# Shaping a minibinder against a nucleotidyl transferase domain

The target is a polymerase nucleotidyl transferase domain-containing protein from Rhodospirillales, possibly represented here by just one domain. Its binding site spans helices, strands and loops, mixing hydrophobic and charged side chains.

Target sequence: MRATVPPDLLDSVVAFFQPQRVILFGSRARGDDGADSDVDLLVVVDDDTPAEKVTLQAGYESRRSYRKAVDVIPVRDSVFRKKRNIVGTLSFSAAHDGVVVYERS

Starting design, a 72-residue minibinder: PPPLRPLTPAERRRQEAEFRAYLEARRRAAGGPMSEAEKRRALRRFLRWLETNFDVSPAERRELERALERIL

This is the structural model for those sequences.
């Protein structure tokens, strides 16, 4: 299991979003992935982030040159904070079982 | 938190447009037609993003999933 994200993917995502934090979730966070498993990233962004950047299309584009399977899901900080306390949501799972791989200083 | 409500027709149209834009981005990156497996994965990822970012009732999620399946 890799507890970290490929550095060039993480760098691209961070440069694109300038997020508060990036949280690895899914099979790689649980350590039950194979080499071809998705990299699953929840990208917590400031609430004033333009709406066009808080889309799955933007997440997909932020991978830039990373060619392997990846799922990049942006979410506004206020929405993340609300849902992190609701069992069954992705934000709950990421907050409780995810690995923070980037955090703004 | 505010109570769940059905998406308005305008909000629904916006989500369908977003899904179309997402599919087109994936198709361009693939350089050709998407397989059925890739299309289903794209749908699942879009629904995950939707549930992450919006308050969507189970009934509304099912209705939207059916509508998005027709776009595939």

The binder's first helix lies against target L56 and Y60, while its second runs past target D38, D71 and I73 toward K83. All structures and binding effects described here are computed, not measured. Each variant is built on and compared with the best design so far, called the reference.

## 1. What do P2W, R45W and T52Y do together?

Result: The variant ranks far worse. In the reference's second helix, R45 forms a salt bridge with target D38, and T52 rests on target I73 and V75; loop residue P2 has no steady contact. The added rings may crowd the interface, but there is no reliable model of the complex to show it.

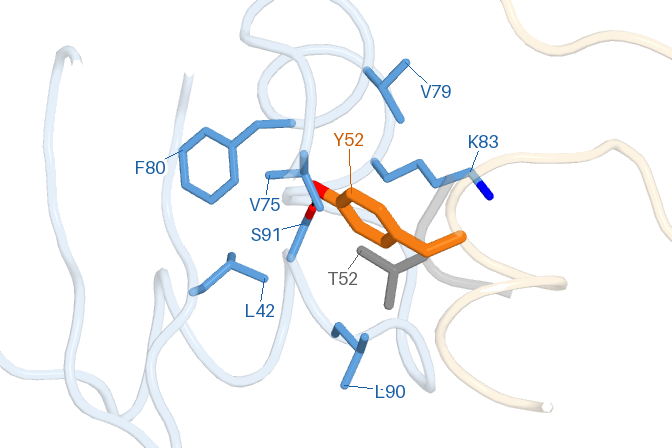
T52Y near target V75, V79 and L90, with the old side chain gray, the new one orange and target residues blue. These views use one predicted model apiece and draw its polar contacts as dashes; the text counts only contacts that most of the models share.

## 2. How do R45Y, R48Q and N53Q fare?

Result: These second-helix changes underperform in silico. Y45 hydrogen-bonds to target D40, but the salt bridges from position 45 to target D38 and from 48 to target D71 disappear. The longer Q53 also misses N53's hydrogen bond to the target P74 backbone. Any of these losses could contribute.

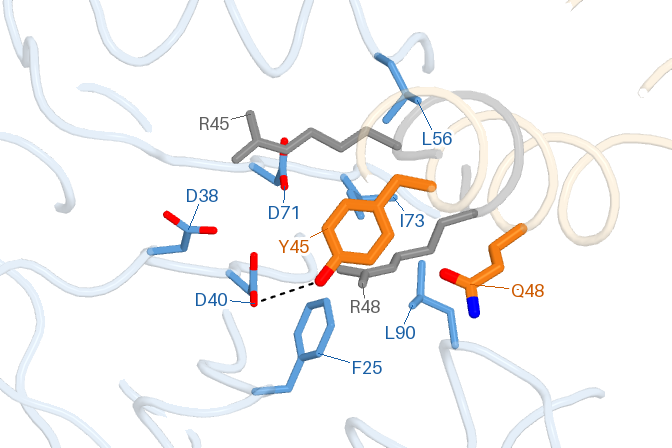
R45Y and R48Q with target D38, D40, D71, I73 and L90.

## 3. What comes of R48M and D55S?

Result: The pair is predicted to weaken binding. Uncharged M48 keeps contact with target L90 but loses I73 and the D71 salt bridge. In the following loop, S55 gives up a marginal contact with target K83. Binder R26 and R41 now pair with target D71, apparently without making up the difference.

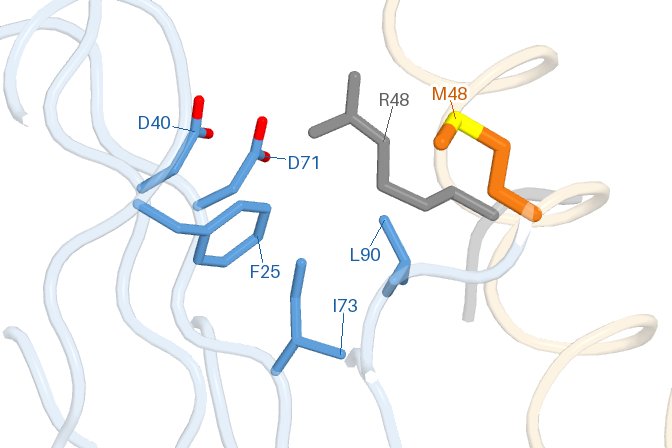
R48M with target D71, I73 and L90.

## 4. What does P2W do alone?

Result: The change is predicted to be tolerated, with no clear gain, although W2 now rests against target K82. The large drop in variant 1 therefore probably involves R45W, T52Y or both.

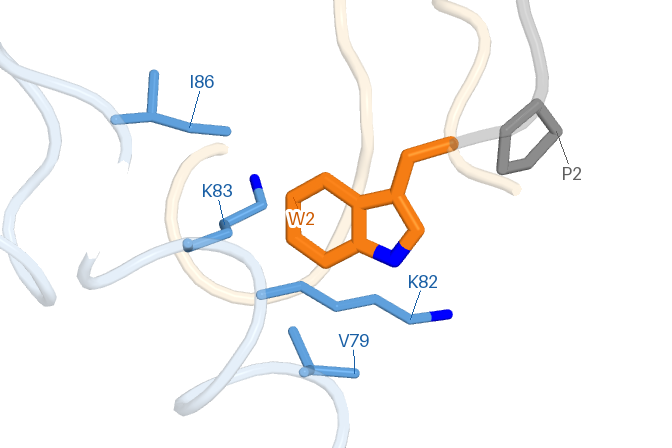
P2W with target V79, K82 and K83.

## 5. How does the complex respond to N53K and F54I?

Result: They are predicted to be severely damaging. In the reference, N53 ends the second helix, hydrogen-bonding to the target P74 backbone and touching V75, while the backbone of F54 bonds to target K83. A long, charged lysine or a branched isoleucine might disrupt this arrangement, but the variant yields no dependable binding geometry to inspect.

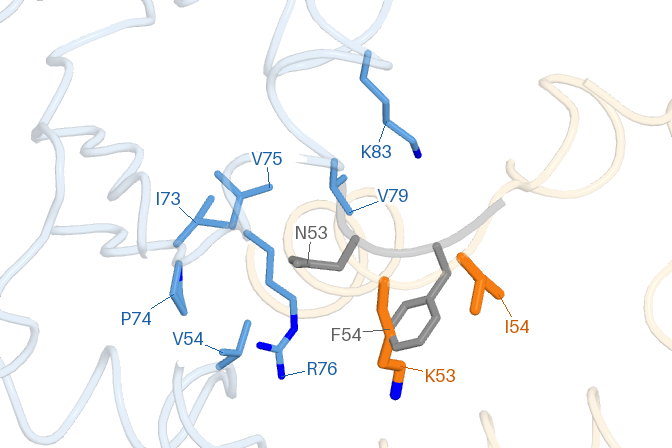
N53K and F54I near target P74, V75 and K83.

## 6. What happens with Y22F, R45K and F54Y?

Result: The combination ranks worse. In the first helix, F22 retains target L56 but loses Y60. K45 forms salt bridges with target D38 and D71, and Y54 keeps the backbone bond to target K83. Binder W49 loses its hydrogen bond to the target V54 backbone, so the cost may lie there or at position 22.

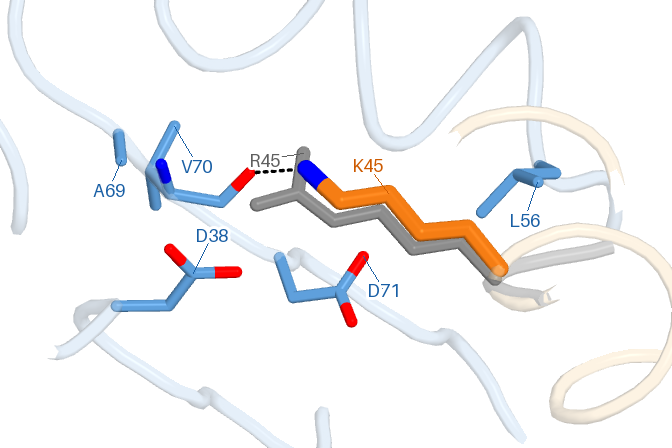
R45K with target D38, V70 and D71.

## 7. What is the effect of F46L, R48I and F54L?

Result: They are predicted to destabilize the complex. In the second helix, L46 still meets target L56 and I48 still meets I73 and L90, while L54 keeps its backbone bond. Isoleucine cannot form a salt bridge with target D71, however, and binder R44 replaces R45 as the partner of target D38 while also reaching D71. Hydrophobic contact alone may not suffice at position 48.

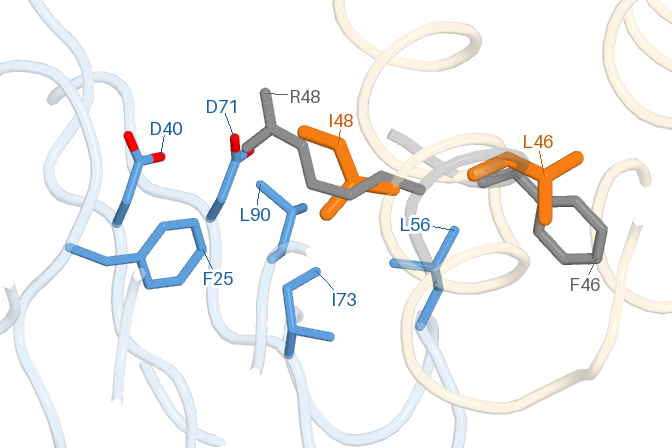
R48I and F46L with target L56, D71, I73 and L90.

## 8. What about F54L on its own?

Result: It ranks about level with the reference. This loop position bonds to target K83 through its backbone, which leucine supplies as well as phenylalanine does. That points toward the other changes in variant 7 as the source of its decline.

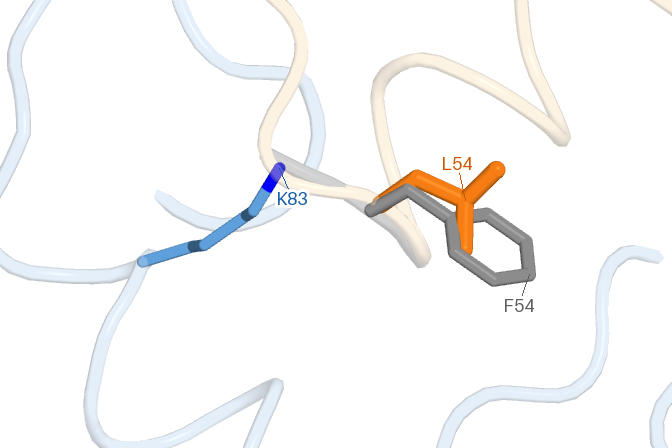
F54L with target K83.

## 9. Where do R26Q and R45K leave the design?

Result: Predicted binding is essentially unchanged. Q26, in the first helix, lies against target Y60 as arginine did, though binder Y22 loses that contact. K45 gives up the target D38 salt bridge but keeps the hydrogen bond to the V70 backbone and touches L56 and D71. Neither arginine appears essential.

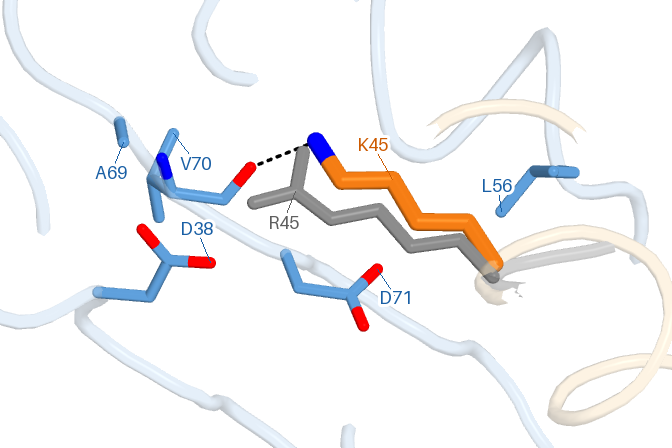
R45K with target D38, L56, V70 and D71.

## 10. How do Y22K, R41W and F54L perform?

Result: In silico, the variant underperforms. K22 touches target L56 but not Y60, which binder R26 also leaves. W41, in the second helix, only grazes target D38, and R45 loses its salt bridge there. L54 keeps its backbone bond and is neutral alone, making Y22K and R41W the likelier causes.

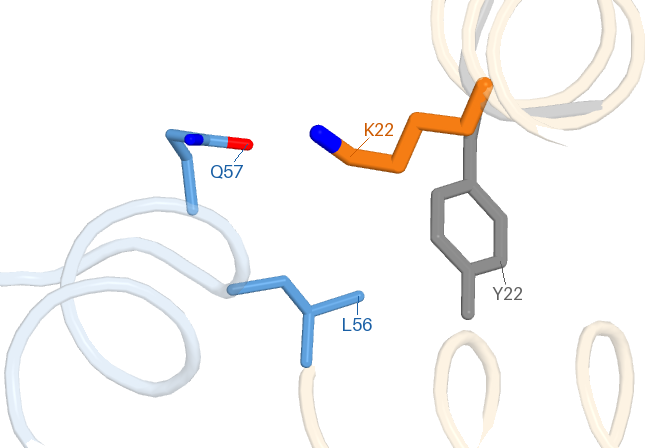
Y22K with target L56 and Q57, the old binder overlaid on the new pose.

## 11. What follows from A25F, R48W and N53A?

Result: Binding is predicted to weaken. The binder's new F25, in the first helix, packs against target Y60, but binder Y22 and R26 lose that contact. W48 covers target F25, I73 and L90 without the D71 salt bridge, and A53 loses target P74 and V75. The extra aromatic surface does not seem to repay these losses.

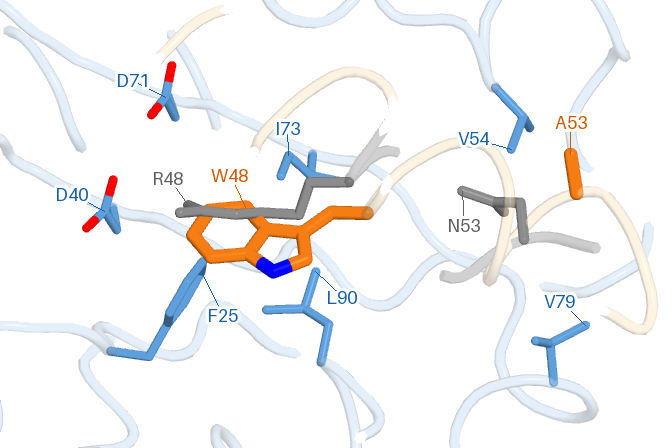
R48W and N53A with target F25, V54, D71, I73 and L90.

## 12. What does A29G do?

Result: It ranks better and becomes the reference. A29 sits against target Y60 from the first helix, whereas glycine hardly reaches it. Removing the methyl group might let the helix settle more comfortably, but the contacts do not explain the gain.

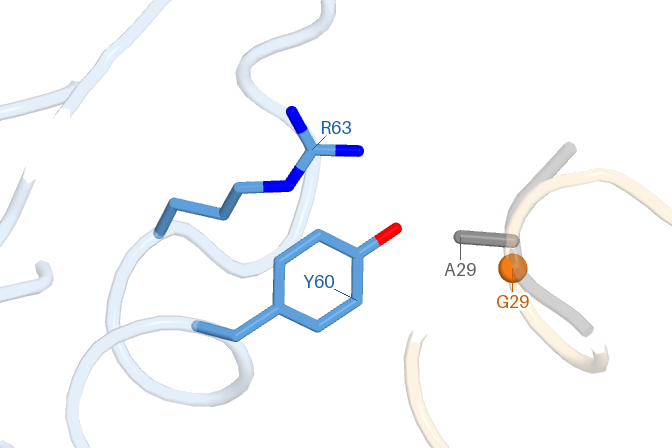
A29G with target Y60 and R63.

## 13. What happens when A21R and W49Y are added?

Result: The pair is predicted to strengthen binding and is carried forward. Y49, in the second helix, keeps target V54, T55 and L56 but loses I73. It hydrogen-bonds to the V54 backbone, as W49 does in the starting model but not in the current reference. In the first helix, R21 only brushes target Q57, like alanine, while E18 gains contact with target T55. The restored bond is a plausible benefit, though neither change is tested alone.

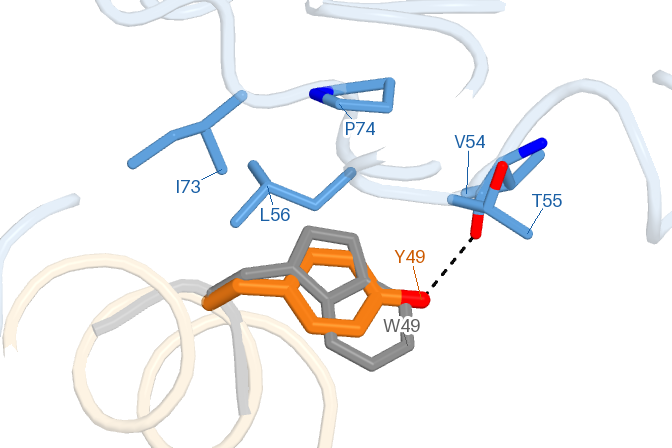
W49Y with target V54, T55, L56 and I73.

## 14. How do A17R, E18N and R45Q compare?

Result: They are predicted to be tolerated without improvement, so the reference stays. In the first helix, position 17 remains without steady contact and N18 largely withdraws from target T55. Q45 still touches target D71 but loses the salt bridges to D38 and D71 and the bond to the V70 backbone. A new salt bridge from binder R48 to target D40 may compensate.

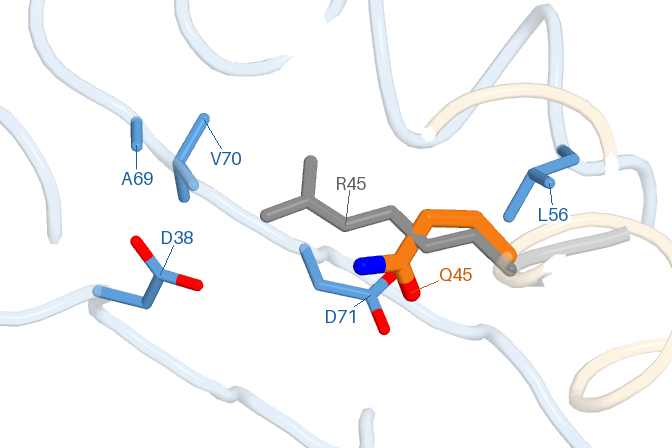
R45Q with target D38, V70 and D71.

## 15. What do E18N, A30K and M34L bring?

Result: This variant outperforms the reference in silico and replaces it. N18 has less contact with target T55 than glutamate does, K30 in the first helix only skims target Y60 as before, and loop position 34 still has no steady contact. The contacts leave the gain unexplained, and no single change can be credited.

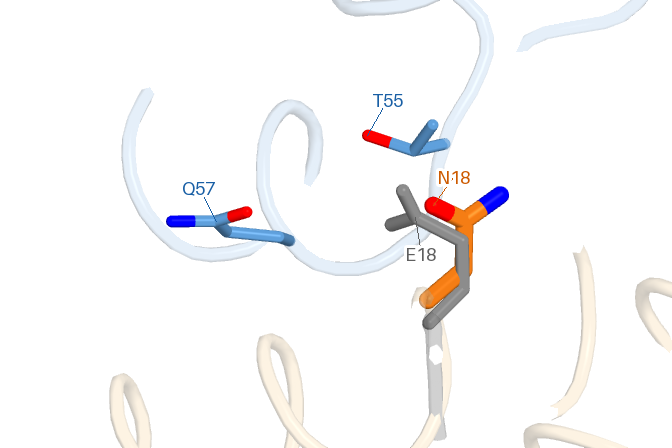
E18N with target T55 and Q57.

## 16. What is the effect of R48F?

Result: The change is predicted to destabilize the complex. F48 keeps target L90 but loses I73 and the D71 salt bridge, and new salt bridges from binder R41 to target D38 and D71 do not rescue it. This lone change supports the inference that arginine suits the spot, offering a charged tip for the aspartate and a long stem for its hydrophobic neighbors.

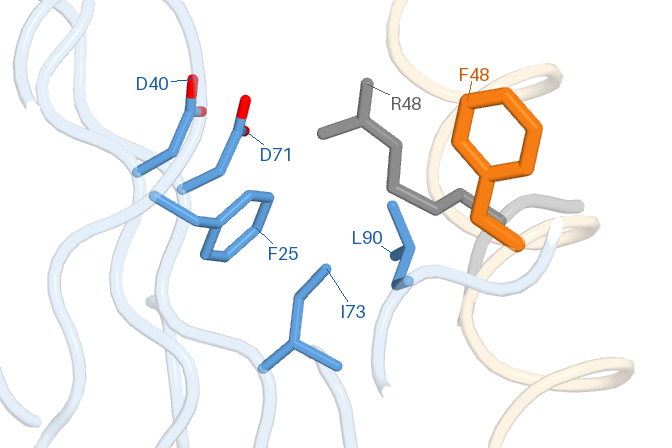
R48F with target D71, I73 and L90.

## The best design

Variant 15 is the overall best and ranks far better than the start, with a confidently predicted interface. It carries E18N, A21R, A29G, A30K, M34L and W49Y. In its model, the unchanged binder L4 also rests on target V79, K82 and K83.

Final sequence: PPPLRPLTPAERRRQEANFRRYLEARRRGKGGPLSEAEKRRALRRFLRYLETNFDVSPAERRELERALERIL

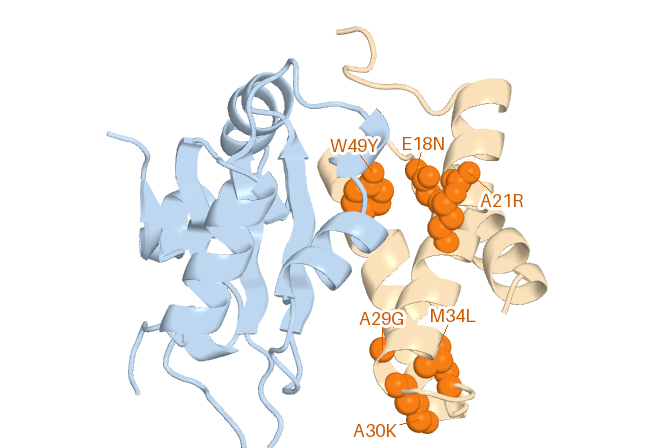
The final complex, with the target pale blue, the binder pale orange and side chains that differ from the start as orange spheres.

## What this target wants from a binder

The predictions favor arginine at binder position 48, pairing with target D71 while lying across I73 and L90. Every variant with an uncharged residue there ranks worse. Position 45 is more forgiving: variants with lysine or glutamine can hold their rank, whereas those with aromatic rings fall, though always alongside other changes.

Around target L56 and Y60, the models favor keeping binder Y22 and F46 for hydrophobic contact, with glycine preferred to alanine at 29. Tyrosine fits at 49, packing against target V54, T55 and L56 and bonding to the V54 backbone.

At the end of the second helix, the favored designs keep compact T52 and N53 against target I73, P74 and V75, and the backbones of 51 and 54 bonded to target K83. Phenylalanine or leucine serves at 54. The predictions discourage larger side chains at 52 or 53, which appear only in poorer multi-change variants, and above all trading R48's charge for hydrophobic bulk.